# Tuning a minibinder against the autoproteolytic subunit of DNA polymerase V

The target is the autoproteolytic subunit of the error-prone translesion DNA polymerase V from Bacteroidota, or possibly one domain of it.

Target sequence: MNPLIFRRSENSFEFYRFDPHTPLQKIPMYLHTVQAGFPSPAEDYIEVAIDLNKFLVDRPSSTFYVRVKGLSMINAGIMDNALLVIDRSEKPKDGKIVLAVVNGEFTVKTIQKINGETYLMPANEAFKPIKVEPEMQFIVWGVVKYIINEA

The starting minibinder, 94 residues long: DFKLFEDVLYEIMMYFWDNGFNGVRISTYYDEDGILHARLSAAREDDNGEPVNITAYVSKKEVAEAEKASGTATVKLDVNGEERVLEVDLRKLQ

Modelled complex:
Amino acid sequence: MNPLIFRRSENSFEFYRFDPHTPLQKIPMYLHTVQAGFPSPAEDYIEVAIDLNKFLVDRPSSTFYVRVKGLSMINAGIMDNALLVIDRSEKPKDGKIVLAVVNGEFTVKTIQKINGETYLMPANEAFKPIKVEPEMQFIVWGVVKYIINEA
Amino acid sequence: DFKLFEDVLYEIMMYFWDNGFNGVRISTYYDEDGILHARLSAAREDDNGEPVNITAYVSKKEVAEAEKASGTATVKLDVNGEERVLEVDLRKLQ
């Protein structure tokens, strides 16, 4: 692999608003596992109707979606072209996956805090951790709440 | 100040969203003088189904200069090739 080519094309980002005016679409969710490739009788399950917008979004005013292209977080379940649900109001605690800007560049990484130091950890061995130094630009835009991969 | 610049980018993105644009792309680059720039772009259709493309341009230097001077940053917009201006009140961001 040529490092110069792949390192210059790590990620791209498209930012989408949560639309609070979307009509409710409640869809059944079954609470029990189906066995042996055949459906279980419906009367043995408690059915709950959910609207995915309400299920995924706790704080509509601080939530947005980001389409991500790139492989740096693939071992954390973020596939190329994943859609991320981001909450801008949530505190970026140790172990959280965040959308951040580092020295002018958007990135998605896991925050790791060790002995008062902050590290941005990729979930791919081909990418190196970033130690956050005092002179660096480092701004968290939000915490990743959900990862939606297309099948 | 990177924080203020980032807040301006978020305000521009909200402006795009408020005007019916979605899927906002944000890219940044450093020019030959080492000045950080951002370009935001999106597209939608108007009520007649005709394409509307919007692009915003802003630099970290322009935001810093506006903070020291008027407290209002002027963001250059291009809407289907027509140049326009968006004013961002920096005092609301501080």

Every structure and binding effect described here is predicted rather than measured.

The binder meets the target with its first helix and first strand. Along the helix, Phe2, Glu6, Leu9, Tyr10, Met13 and Trp17 cover a largely hydrophobic surface that includes target Phe15, Phe64, Ile139 and Trp141. Binder Asp7 and Asp18 form salt bridges with target Arg88 and Arg17, respectively. In the strand, binder Gly23 and Val24 make backbone hydrogen bonds to target Phe15, while binder Ile26 sits among the target's aromatic rings.

Each trial changes the template, meaning the best design so far, and is compared with it.

## Trial 1: Asp18 to Pro, Val24 to Thr

Computed binding goes down sharply, and the variant cannot be placed reliably. Proline removes the salt bridge to target Arg17 and may distort the helix, while threonine adds polarity where the strand pairs with target Phe15. Either could be responsible, and neither is kept.

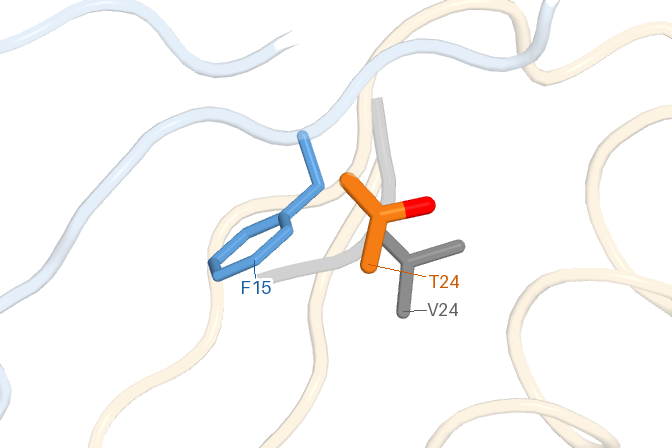
Val24 to Thr beside target Phe15, with the old side chain gray, the new one orange and the target's residues blue. Here and below, any dashes link polar atoms that lie close in one sampled model; the discussion ignores those that don't recur across predictions.

## Trial 2: Asp7 to Ser, Leu9 to Val, Tyr10 to Ala

The variant is predicted to bind about as well as the template, which stays. Ser7 gives up the salt bridge to target Arg88, Ala10 loses the packing against target Phe64 and Arg88, and Val9 still reaches target Trp141. The lost helix contacts seem dispensable, at least in this combination.

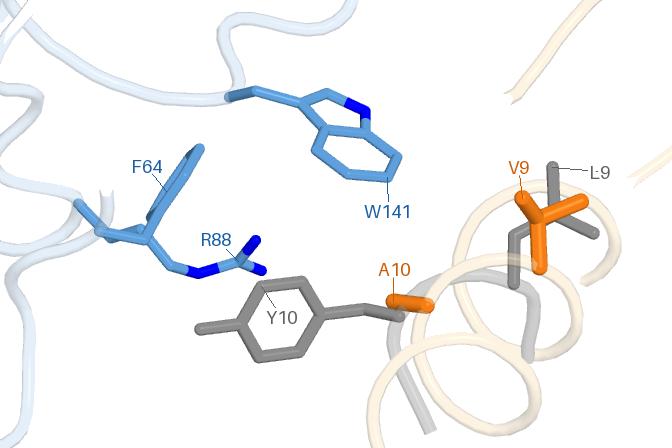
Tyr10 to Ala and Leu9 to Val, with target Phe64, Arg88 and Trp141.

## Trial 3: Asp7 to Lys, Tyr10 to Asp

This pair underperforms in silico and is dropped, with no dependable pose to inspect. Since small neutral residues are tolerated at both positions, the new charges are plausible culprits. Lys7 may repel target Arg88, and Asp10 would put a carboxylate near the ring of target Phe64.

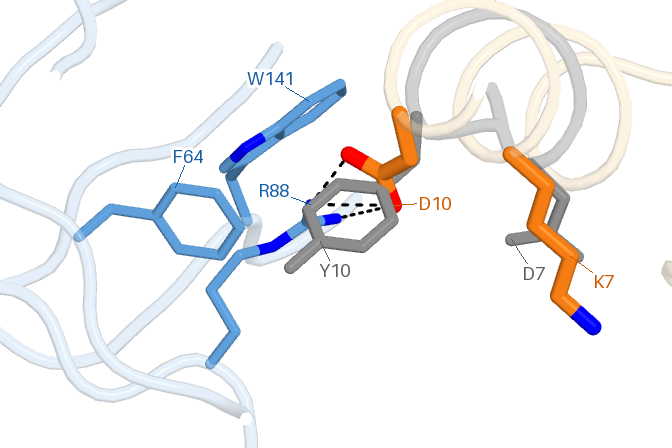
Tyr10 to Asp and Asp7 to Lys, with target Phe64, Arg88 and Trp141.

## Trial 4: Asn22 to Trp, Gly23 to Val, Val24 to Arg

The design is predicted to bind far worse, so the template stands. In the template, loop residue Asn22 rests on target Tyr16 and hydrogen-bonds to the backbone of target Arg17, just ahead of the paired strand. Three larger side chains may crowd this close approach, though the variant's placement is too uncertain to tell.

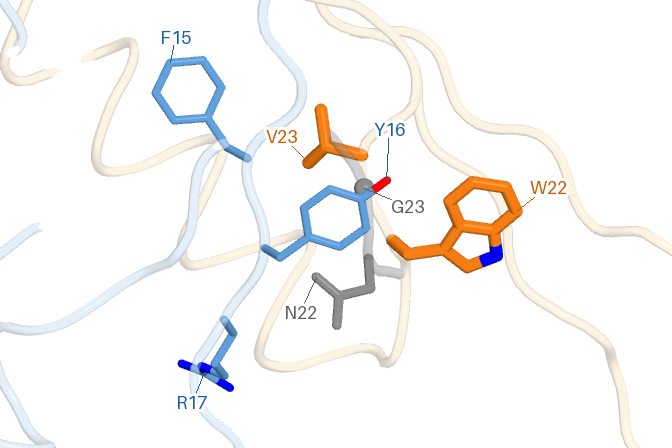
Asn22 to Trp and Gly23 to Val, laid onto the earlier pose beside target Phe15, Tyr16 and Arg17.

## Trial 5: Leu9 to Val, Tyr30 to Arg, Gly34 to Asp

Computed binding goes up, and this becomes the template. Where Tyr30 in the first strand only grazes target Asn103, arginine hydrogen-bonds to that residue's backbone and to target Gln137. A long, flexible donor plausibly suits this polar edge, although its effect is not isolated. Binder Val9 stays on target Trp141, binder Asp34 makes no lasting contact, and binder Phe2 picks up target Phe138.

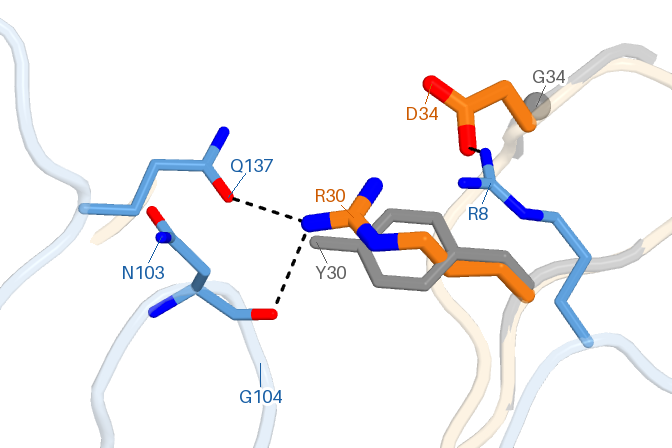
Tyr30 to Arg and Gly34 to Asp near target Asn103 and Gln137, with the old binder laid onto the new pose.

## Trial 6: Arg30 to Glu, Asp34 to Gly, Leu36 to Ile

This set underperforms heavily in silico and is discarded. Glutamate cannot donate the hydrogen bonds that arginine makes to target Asn103 and Gln137, which may explain the drop. In the second strand, Gly34 and Ile36 both gain contact with target Gln137, but the packing on target Gly104 is lost.

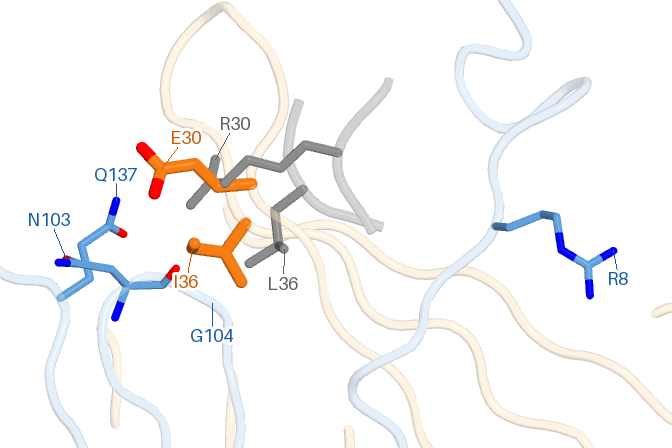
Arg30 to Glu and Leu36 to Ile, with target Asn103, Gly104 and Gln137.

## Trial 7: Trp17 to Tyr, Ser27 to His, Arg39 to Tyr

Computed binding goes down steeply, no clear pose emerges, and the template holds. Binder Trp17 spans target Phe15, Tyr16, Arg17 and Phe64, and tyrosine may fit there less well. Alternatively, His27 may crowd the strand near target Glu10, or losing binder Arg39, which has no stable target contact, may affect the fold.

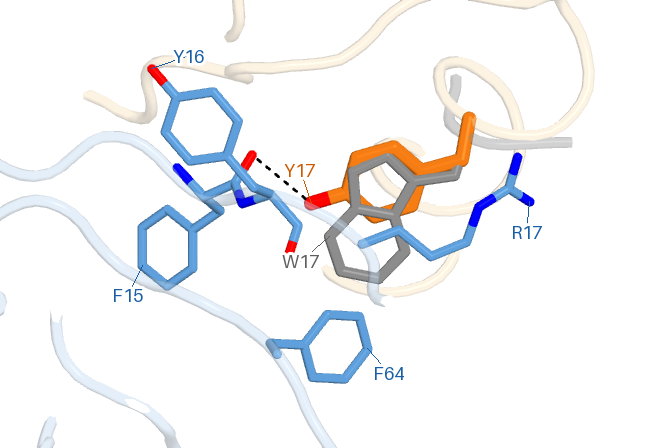
Trp17 to Tyr among target Phe15, Tyr16, Arg17 and Phe64.

## Trial 8: Tyr10 to Met, Ile26 to Glu, Leu36 to Phe

The variant is predicted to bind much worse and is set aside. Ile26 nestles among target Phe15, Phe106 and Trp141, whereas glutamate keeps only Phe106. Placing a charge in this aromatic cluster is probably costly. Meanwhile, binder Met10 loses target Phe64, and binder Phe36 adds contact with target Asn103.

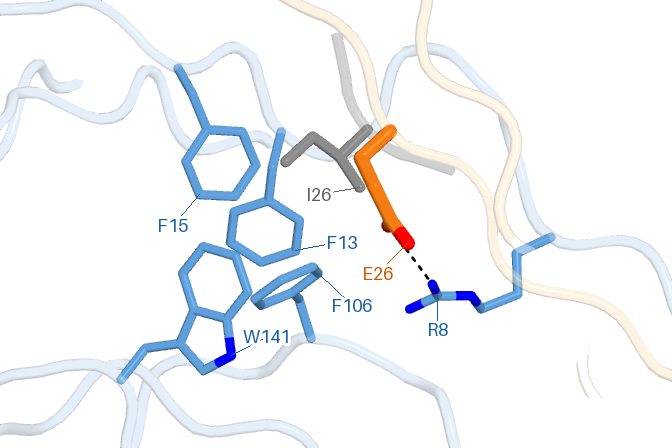
Ile26 to Glu, with target Phe13, Phe15, Phe106 and Trp141.

## Trial 9: Trp17 to Phe, Asn22 to Pro, Asp34 to Gly

Computed binding is about level, and the template stays. Phe17 loses target Phe64 but still covers target Phe15, Tyr16 and Arg17, suggesting that a smaller ring can serve. Pro22 only brushes those three residues, and binder position 34 remains out of steady contact.

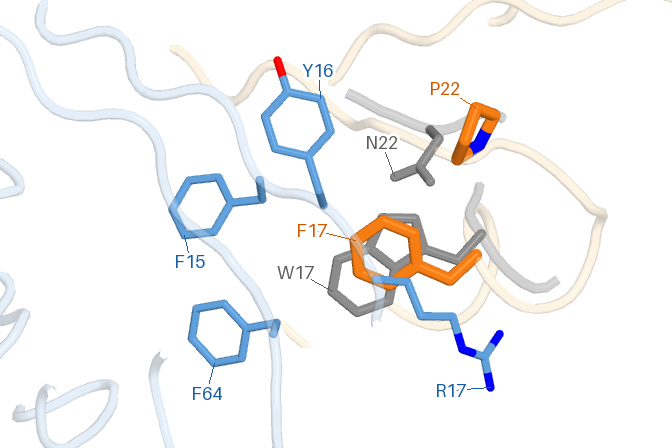
Trp17 to Phe and Asn22 to Pro, with target Phe15, Tyr16, Arg17 and Phe64.

## Trial 10: Phe2 to Asp, Arg39 to Gln

In silico, the pair underperforms by a wide margin and is dropped. At the start of the helix, Phe2 lies against target Val101, Gly104, Gln137, Phe138 and Ile139, and aspartate holds none of them. Binder position 39 has no stable contact either way, so the lost ring is the likelier cause.

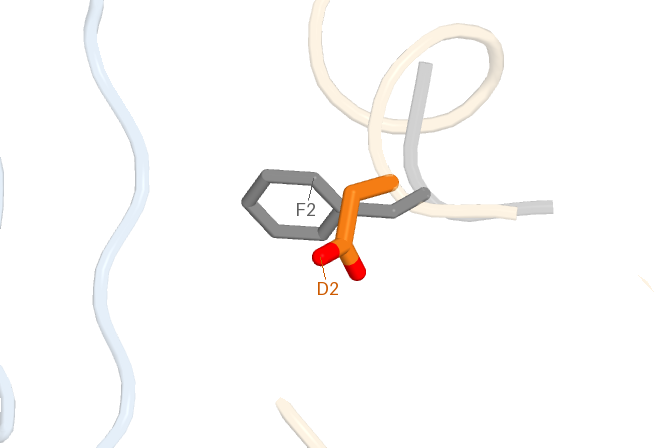
Phe2 to Asp, with the old binder laid onto the new pose and no target residue near enough to draw.

## Trial 11: Glu6 to Met, Asn22 to Asp, Val85 to Thr

This design is predicted to bind better and takes over as the template. Met6 gives up glutamate's hydrogen bond to target Trp141 and instead packs against target Val101, Phe106 and Trp141. A flexible nonpolar chain plausibly suits that greasy patch, though the other changes may contribute. Binder Asp22 makes a backbone hydrogen bond with target Arg17, and binder Thr85, in the fifth strand, has no lasting contact.

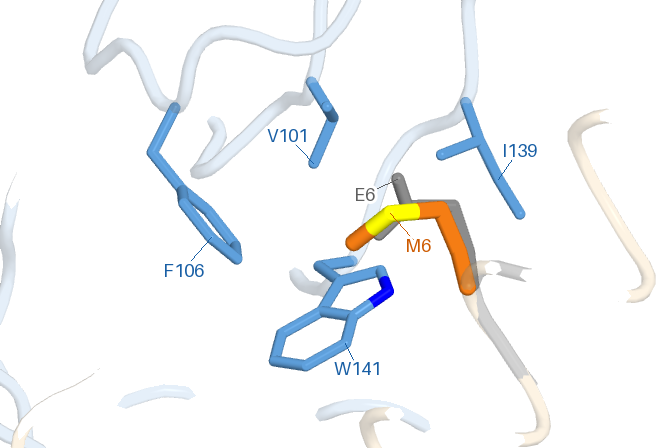
Glu6 to Met, with target Val101, Phe106, Ile139 and Trp141.

## Trial 12: Phe2 to Ser, Arg25 to Trp, Ile26 to Leu

Computed binding goes far down, and nothing is carried forward. Ser2 retains only target Ile139, and binder Met6 slips off target Val101 and Phe106. In the strand, Trp25 keeps packing against target Glu14 but forfeits the salt bridge, while Leu26 preserves isoleucine's contacts. The changes at binder positions 2 and 25 therefore look more suspect.

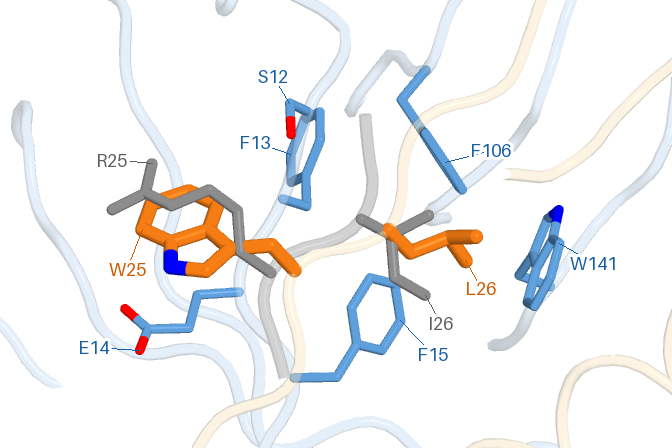
Ile26 to Leu and Arg25 to Trp, with target Glu14, Phe15, Phe106 and Trp141.

## Trial 13: Asp1 to Ser, Thr28 to Asn

The variant outperforms the template in silico and replaces it. Asn28 keeps the strand's hydrogen bond to the backbone of target Gly104 but loses target Asn11 and Phe106. Neither version of the binder's first residue holds a contact. Elsewhere, binder Asp22 and Gly23 gain contacts along target Phe15 to Arg17, while the salt bridge to target Arg88 disappears. These mixed shifts do not clearly explain the gain.

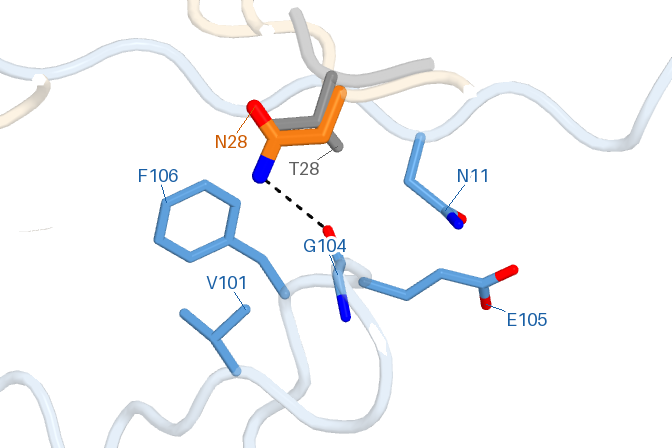
Thr28 to Asn, with target Asn11, Gly104 and Phe106.

## Trial 14: Phe2 to Ser, Val9 to Ile, Tyr10 to Gln

This combination is predicted to bind far worse and is discarded. Ser2 touches only target Gln137, Ile9 loses target Trp141, and Gln10 trades aromatic packing for a hydrogen bond to target Arg88. New backbone bonds form along the strand, but apparently cannot replace the helix's hydrophobic contacts.

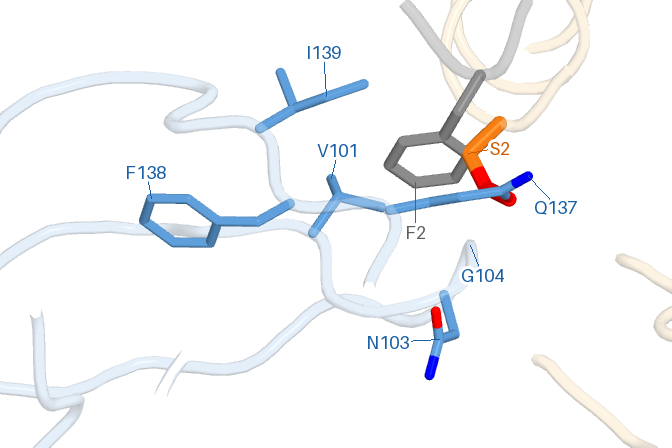
Phe2 to Ser, with target Val101, Gln137, Phe138 and Ile139.

## Trial 15: Asp31 to Leu, Leu36 to Ile

Computed binding goes down, so the template remains. Leu31 loses the first strand's faint contact with target Phe6, while Ile36 keeps target Gly104 and adds target Gln137. These local shifts explain little, although farther away binder Trp17 and Asp22 lose hydrogen bonds to target Arg17.

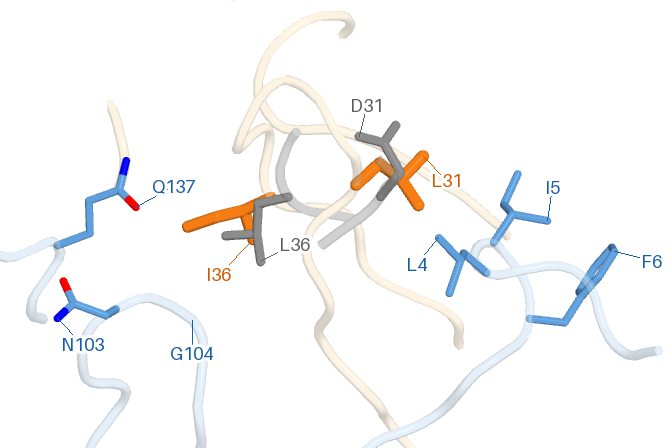
Leu36 to Ile and Asp31 to Leu, with target Phe6, Gly104 and Gln137.

## Trial 16: Arg30 to Phe, Glu32 to Thr, Asp34 to Asn

The design roughly matches the template in silico and is not adopted. Phe30 replaces arginine's hydrogen bonds with packing against target Asn103, and binder Lys60 now bonds to target Gln137, which may compensate. Binder positions 32 and 34 make no lasting contact before or after.

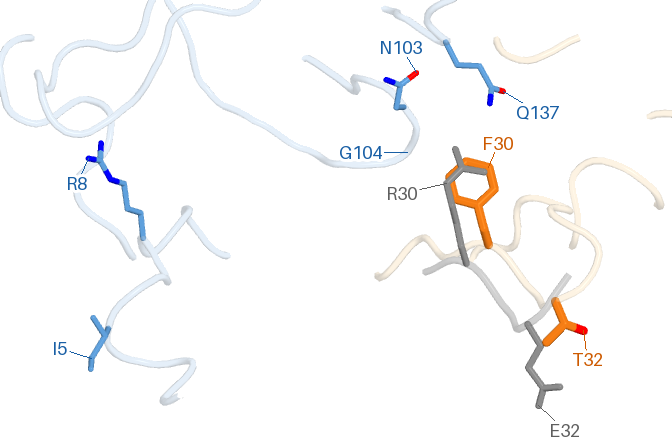
Arg30 to Phe and Glu32 to Thr, with target Asn103, Gly104 and Gln137.

## The final design

The best design comes from trial 13 and is predicted to bind far better than the start. It carries Asp1 to Ser, Glu6 to Met, Leu9 to Val, Asn22 to Asp, Thr28 to Asn, Tyr30 to Arg, Gly34 to Asp and Val85 to Thr.

Final sequence: SFKLFMDVVYEIMMYFWDNGFDGVRISNYRDEDDILHARLSAAREDDNGEPVNITAYVSKKEVAEAEKASGTATVKLDVNGEERTLEVDLRKLQ

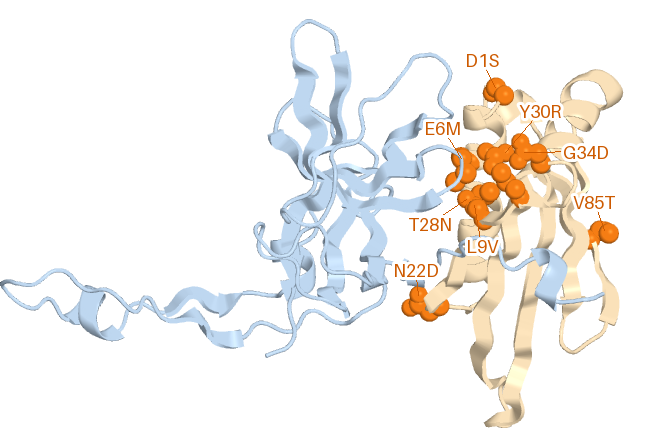
The final complex, with the target pale blue, the binder pale orange and the side chains that differ from the start as orange spheres.

## What this target wants

The predictions favor a hydrophobic helix face beside a strand that pairs with the backbone of target Phe15. Every trial combines changes, so preferences at single positions are inferences. On the binder's helix, they point to phenylalanine at 2, nonpolar chains such as Met6, Val9 and Met13 around target Trp141, and tryptophan or phenylalanine at 17. On the strand, they point to an aliphatic residue at 26, a hydrogen-bond donor at 28, and arginine or phenylalanine at 30. The binder's Tyr10 ring and Asp7 salt bridge appear more negotiable.

The predictions disfavor small polar residues at binder position 2, negative charge at 26 or 30, and the pairing of Lys7 with Asp10. Designs with proline at 18 or added bulk across 22 to 24 also fare poorly, which argues for preserving the shape of the turn from helix into strand.